The target is a bacterial PpiC domain-containing protein.

Target sequence: MEEIVKSTIPALILAGALCAPTLAQNQTAPAEKPDTPAAEERPSEEPDHIKVQHILIAFRGTLRGNKDVTRSMEEAKELAYQVLERAQQGEDFDALVKEYTNDQAPGIYAMANNGVTSAQGEYARGTMVGAFGNVGFVLEVGEIGIADFSTATSPFGWHIIKRIE

Starting minibinder: MENIELLKKIIEKFEDELKYILKVGKEELGGISKEDLINFIFWQMRSAIFQYDEDIFYMFTDEEIREVAKEFVESQ

This is the structural model for those sequences.
């Protein structure tokens, strides 16, 4: 039994991405709470709200010392693109999530775009890893894309992302 | 100010894990810039704090966590 090693939180990535402060907690709201995002103006084609489902393909060292993930970075890249191809060819995405994800299943996240008030159960785009928004907000509903590993925007590995709403 | 000191105390509980992650990150990511390494460690710290205590996690801003991550990377 590897309980100690496997105490890695299933919601680790979710939680890390999640740590969205509630709007009620936003103590910076008073002064220069910007509508400064208006100066950063979102592309006009992006939706205000999306829902995505994802598969995380992690590699050694990216899940806070979780030693059950032993694949190298190169192996994770190869696997991620294999899984992406299968998903894009129409395999059951829920089943692929259960088989491959190093995050939690079902891996579903609702997001509000920058400058949009988050509804109950939604995460503000800016509080999540950048990869979710950078890929998710440019997908059509039903479309599947991939976020490559990046220390800044996708620090836990590759994400195969399906927009489901 | 007091949040940063509390944050550092919490991070001390994960110091060995974070040193391991830093080591593996340098090995896997060869040639990584200091800025990118700080970003990588920031996300790992953020995750560790949340796992440690969800209620305490919400006491910290991402800016505060990133500052501690920067200090950690620079001290290694």
């Amino acid at each position: 039994m590897e309980e100690i090693v496997k105490s890695t939180i299933p919601a680790l990535i979710l939680a890390g991405a999640l740590c969205a402060p509630t709007l009620a907690q936003n103590q910076t709201a008073p002064a220069e709470k910007p509508d400064t995002p208006a100066a950063e103006e979102r592309p006009s084609e992006e939706p205000d709200h999306i829902k995505v489902q994802h598969i995380l393909i992690a590699f050694r060292g990216t899940l806070r010392g979780n030693k059950d993930v032993t694949r190298s970075m190169e192996e994770a890249k190869e696997l991620a693109y294999q899984v992406l191809e299968r998903a894009q060819q129409g395999e059951d995405f829920d089943a692929l999530v259960k088989e491959y994800t190093n995050d939690q299943a079902p891996g579903i996240y609702a997001m509000a775009n920058n400058g949009v008030t988050s509804a109950q159960g939604e995460y503000a785009r800016g509080t999540m890893v950048g990869a979710f928004g950078n890929v998710g907000f440019v997908l059509e509903v039903g479309e599947i894309g991939i976020a490559d590993f990046s220390t800044a925007t996708s620090p836990f590995g590759w994400h195969i992302i399906k927009r489901i709403e | 100010m007091e949040n940063i000191e509390l944050l550092k105390k919490i991070i001390e509980k994960f110091e060995d894990e974070l040193k391991y992650i830093l080591k593996v990150g340098k090995e896997e990511l060869g040639g990584i810039s200091k800025e990118d390494l700080i970003n990588f460690i920031f996300w790992q710290m953020r995750s560790a704090i949340f796992q440690y205590d969800e209620d305490i996690f919400y006491m910290f801003t991402d800016e505060e966590i990133r500052e501690v991550a920067k200090e950690f990377v620079e001290s290694q």

All structures and binding effects described here come from computation, and none has been measured.

The first mutant carries I32L, at a loop position where isoleucine only grazes target Thr151. The predicted outcome for engagement of the target is no change. Leucine rests more fully against Thr151, but exchanging these similar side chains apparently matters little. The starting design remains the reference, the best design so far.

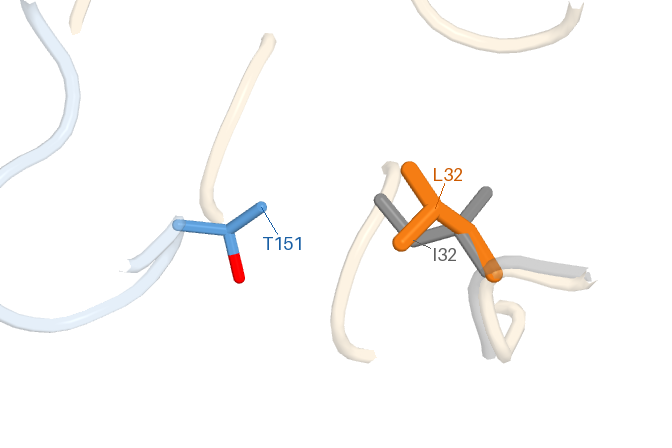
I32L beside target Thr151, with the old side chain gray, the new one orange and target residues blue. Dashes in these pictures mark polar contacts in a single prediction; the text follows the consensus of the predictions, so the two can differ.

R46Y replaces a helix 2 arginine that brushes target Ala17, Leu18 and Thr127, among others. This mutant is expected to show binding on par with the reference. The pose shifts, tyrosine makes only glancing contact near target Pro21, and binder Trp43 loses its hydrogen bond to the backbone of target Ala152. The ring seems to find no firm seat, and Arg46 stays.

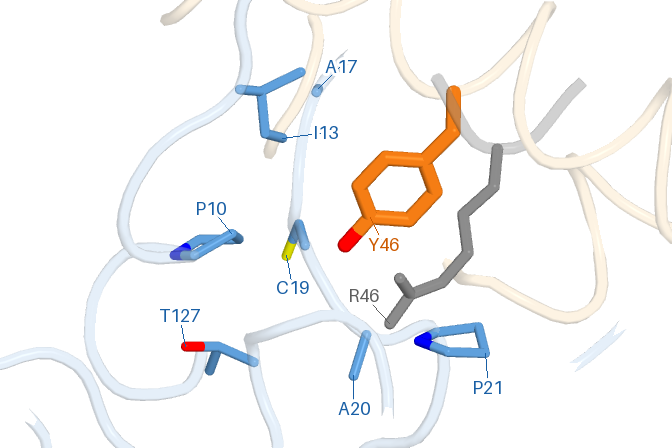
R46Y with target Pro10, Cys19, Ala20, Pro21 and Thr127.

E17L, L29R and S47T come together. Binder Glu17 forms a salt bridge with target Arg64, Leu29 lies against target Met73 and Phe149, and Ser47 skims Arg64. In this model, the substitutions leave the binder far worse at binding. No reliable arrangement of the complex emerges. Losing a salt bridge and putting charge against a hydrophobic patch are both plausible causes, but their effects cannot be separated.

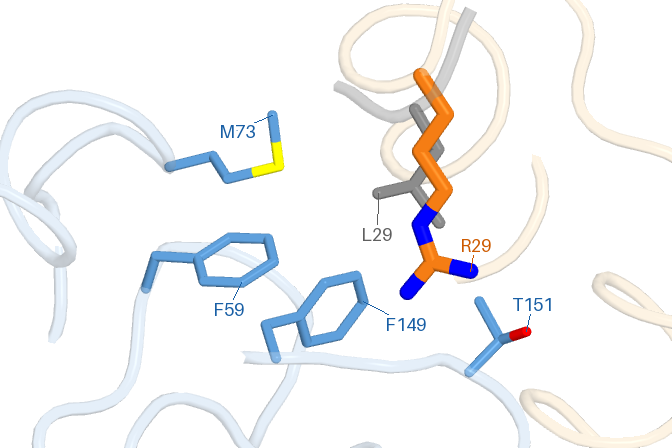
L29R laid onto the earlier pose, near target Phe59, Met73, Phe149 and Thr151.

Y20W alters a helix 1 tyrosine that has no lasting contact with the target. The mutant is predicted to outperform the reference. Tryptophan lies against target Gly61 and Lys67, while binder Glu17, Leu29 and Ser47 gain contacts with target Gly65, Phe59 and Arg64, respectively. The larger ring probably reaches a loop surface that tyrosine cannot cover, and this mutant becomes the reference.

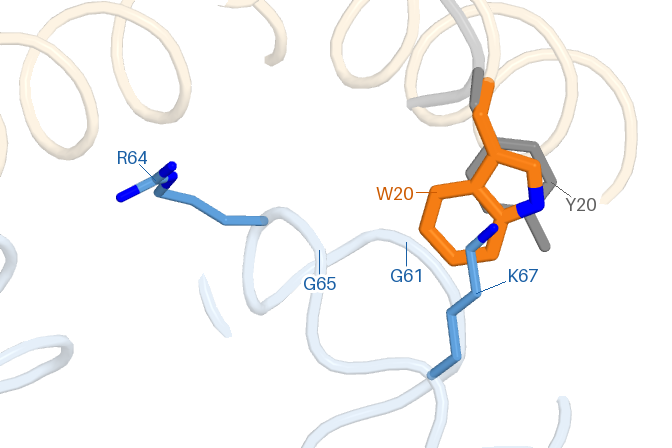
Y20W with target Gly61, Arg64, Gly65 and Lys67.

S47D changes the helix 2 serine that now rests against target Arg64. With it installed, the design is expected to prove an equivalent binder. Aspartate forms a salt bridge with Arg64, but the pose moves and binder Glu17 loses contact with target Gly65. Since Glu17 already pairs with this arginine, another acid may add little. Serine is retained.

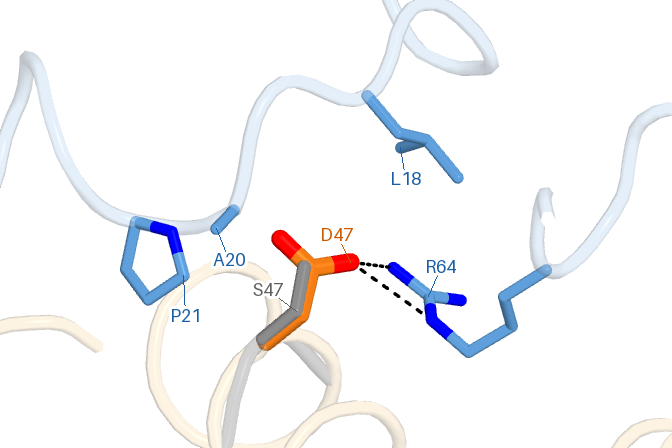
S47D with target Leu18, Ala20, Pro21 and Arg64, the old binder laid onto the new pose.

L29M replaces the loop leucine that touches target Phe59 and Phe149 in the reference. The computed result for engagement of the target is an improvement. Methionine keeps Phe149 and trades Phe59 for Thr151, while binder Phe40 withdraws from Phe149. A flexible, unbranched hydrophobic chain may fit this patch more easily. Met29 is carried forward.

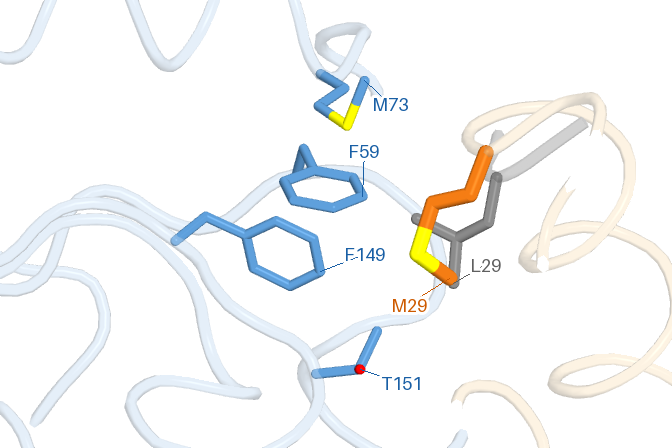
L29M among target Phe59, Met73, Phe149 and Thr151.

The next mutant combines N39D, F50I and F60V. Binder Asn39 rests on target Thr151, Phe50 grazes target Leu12 and Ile13, and Phe60 has no persistent partner. The mutant is predicted to bind more strongly than the reference. In a shifted pose, Asp39 keeps Thr151, Ile50 settles against target Ala17 and Pro21, and Val60 stays out of contact. Binder Ser47 and Glu54 gain hydrogen bonds to target Arg64 and Thr22, respectively, although Asp36 loses one to target Thr151 and Trp43 leaves target Phe156. A closer fit around Pro21 could explain the gain, but no single substitution can be credited. All three enter the reference.

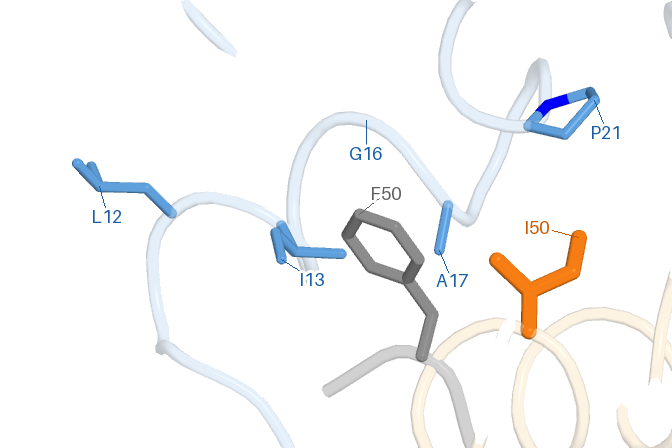
F50I with target Leu12, Ile13, Gly16, Ala17 and Pro21.

D36E lengthens a helix 2 acid that leans on target Thr151. In this model, it appears to leave binding no better or worse. Glutamate keeps the same partner; binder Asp39 gains target Ala152 and Trp20 loses target Gly65. Either length seems to fit, and Asp36 stays.

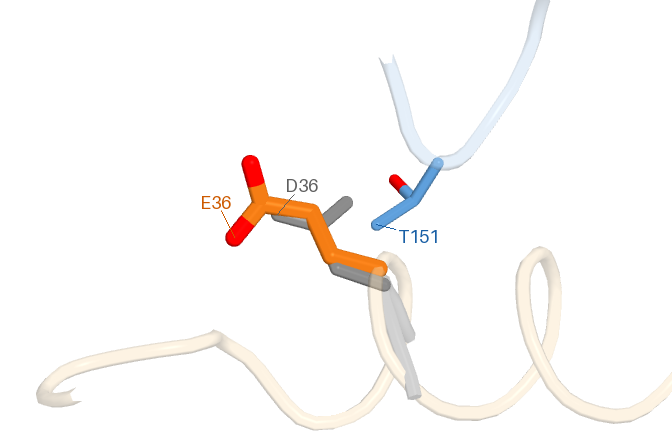
D36E beside target Thr151.

D16E, E17K and Q44E are tested jointly. Binder Asp16 has no regular contact, Glu17 pairs with target Arg64 and touches Gly65, and Gln44 hydrogen-bonds to the target backbone at Thr62 and Arg64. The mutant is predicted to underperform the reference by a wide margin. Its placement on the target cannot be modelled with confidence. Lys17 would face a like charge, and Glu44 lacks glutamine's hydrogen-bond donor, so either could contribute.

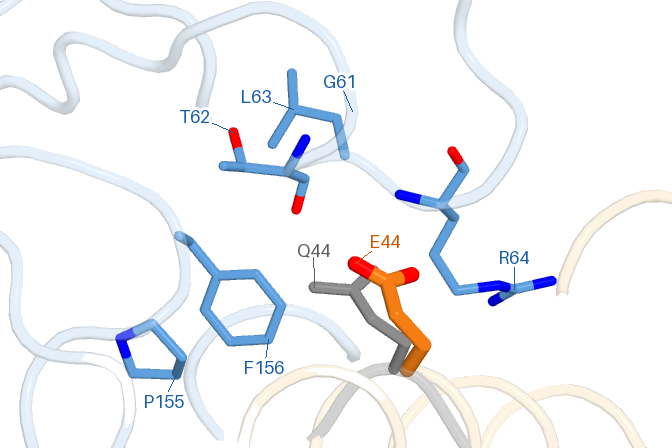
Q44E laid onto the earlier pose, near target Thr62, Arg64, Pro155 and Phe156.

F40Q replaces the helix 2 ring that sits against target Thr62, Phe149 and Thr151. With glutamine installed, the design is expected to prove an inferior binder. Gln40 merely brushes target Gly61, and the pose shifts. Despite some new contacts, binder Trp20, Ser47 and Ile50 lose target Gly65, Arg64 and Ala17, respectively. A slender polar chain probably cannot fill the ring's place, and Phe40 is kept.

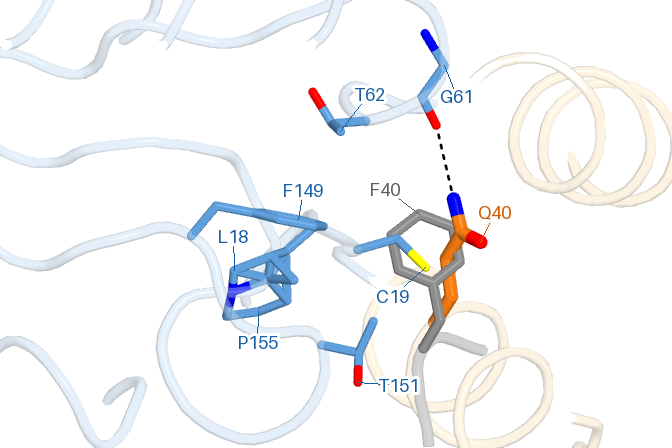
F40Q with target Gly61, Thr62, Phe149 and Thr151.

I21S, S47D and Q51E alter three neighbors of target Arg64. Binder Ile21 lies against it, Ser47 and Gln51 hydrogen-bond to it, and Gln51 also touches target Ile9 and Leu14. The predicted effect on engagement is no change. Both new acids form salt bridges with Arg64, and Ser21 bonds to the backbone of target Gly61. However, binder Trp20, Ile50 and Glu54 each give up contact, and binder Asp62 approaches the like charge of target Asp35. Gains and losses may cancel, and the reference stands.

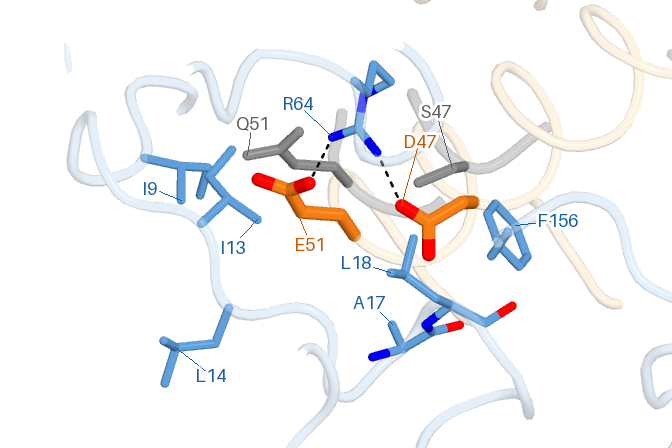
S47D and Q51E with target Ile9, Leu14, Arg64 and Phe156.

Q44K changes, on its own, the glutamine that bonds to the target backbone at Thr62 and Arg64. This mutant is expected to bind more weakly than the reference. The pose shifts as lysine lies against target Thr62 and Phe156 and bonds to the backbone of Pro155 instead. Binder Glu17 and Trp20 no longer rest on target Gly65. Glutamine's neutral amide, both donor and acceptor, probably suits the loop backbone better, and it stays.

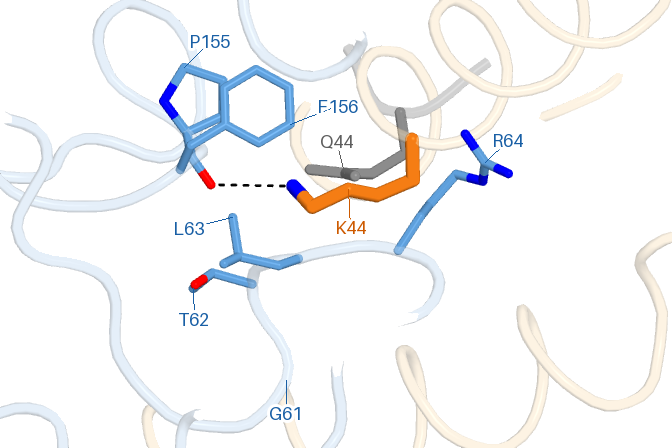
Q44K with target Thr62, Arg64, Pro155 and Phe156.

D55E lengthens a helix 3 aspartate with no consistent target contact. In this model, it leaves the binder neither better nor worse at binding. Glutamate finds no partner either, which likely explains the result, and it is not adopted.

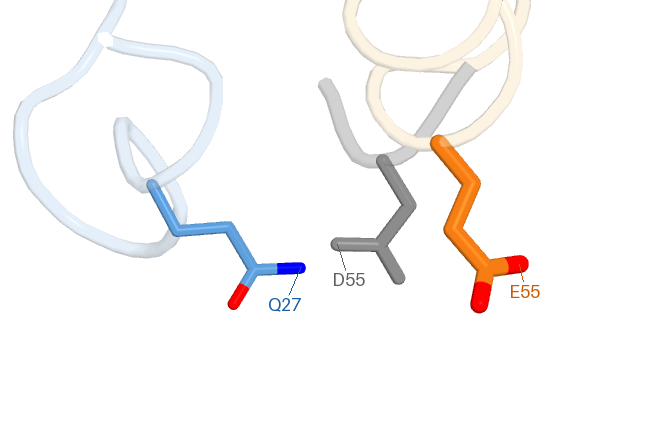
D55E with target Gln27.

F40Y adds a hydroxyl to the ring that contacts target Thr62, Phe149 and Thr151. The mutant is predicted to perform like the reference. Tyrosine keeps both threonines, leaves Phe149 and bonds to the backbone of target Gly61, while binder Gln44 loses its bond to the Arg64 backbone. Set beside F40Q, this suggests that the ring matters and added polarity is tolerated. Phe40 remains.

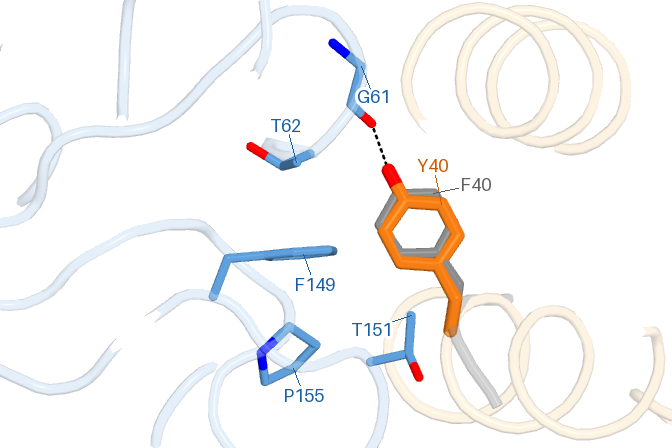
F40Y with target Gly61, Thr62, Phe149 and Thr151.

E17M replaces the helix 1 glutamate that pairs with target Arg64 and touches Gly65. With methionine installed, the design is expected to prove an inferior binder. Met17 still lies against Arg64 but cannot form the salt bridge, and binder Asp39, Ile50 and Glu54 also lose contacts. The charge probably matters here, consistent with the larger losses of the combined mutants containing Leu17 or Lys17. Glu17 is retained.

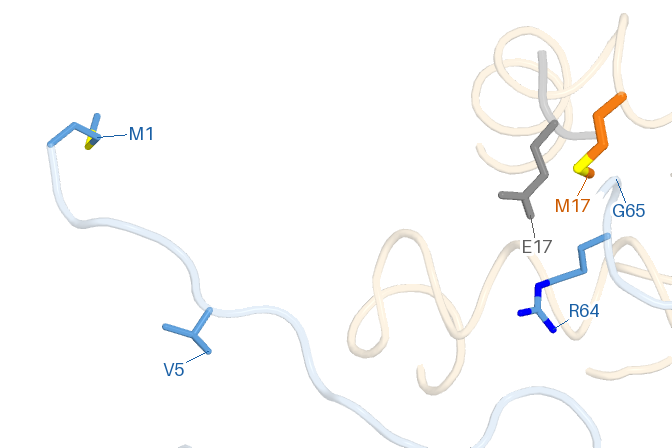
E17M with target Arg64 and Gly65.

The best design overall carries Y20W, L29M, N39D, F50I and F60V. It is predicted to bind far better than the starting design, with a confidently modelled interface.

Final sequence: MENIELLKKIIEKFEDELKWILKVGKEEMGGISKEDLIDFIFWQMRSAIIQYDEDIFYMVTDEEIREVAKEFVESQ

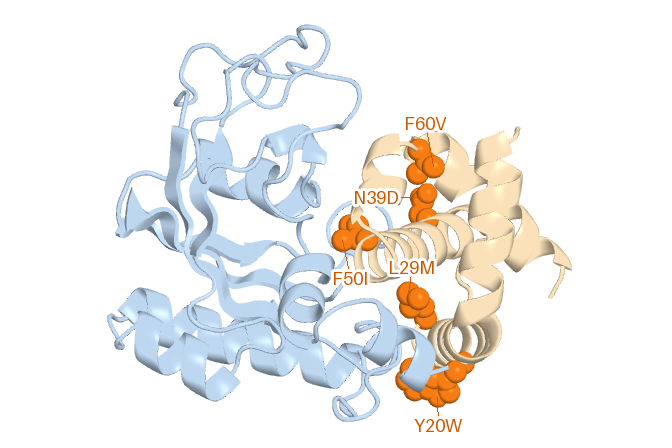
The final complex, with the target pale blue, the binder pale orange and side chains that differ from the start as orange spheres.

The predictions favor a binder that grips the target loop from Arg60 to Lys67, with glutamate at binder position 17 to pair with Arg64, tryptophan at 20 to cover Gly61, Gly65 and Lys67, and glutamine at 44 to bond to the backbone. Against the target patch around Phe149 and Thr151, they favor methionine at 29 and phenylalanine or tyrosine at 40. Isoleucine at 50 appears to suit target Ala17 and Pro21, though it arrives with other substitutions. Binder Glu27 and Glu28 pair with target Arg60, and Trp43 lies against target Val129 and Pro155, but these positions are untested.

The predictions argue against removing the acid at 17, replacing the ring at 40 with a slender polar chain, or placing lysine at 44. Arginine at 29 and glutamate at 44 are suspect only as parts of combined mutants. Extra acids around target Arg64 and conservative substitutions at binder positions 32, 36 and 55 bring no predicted gain.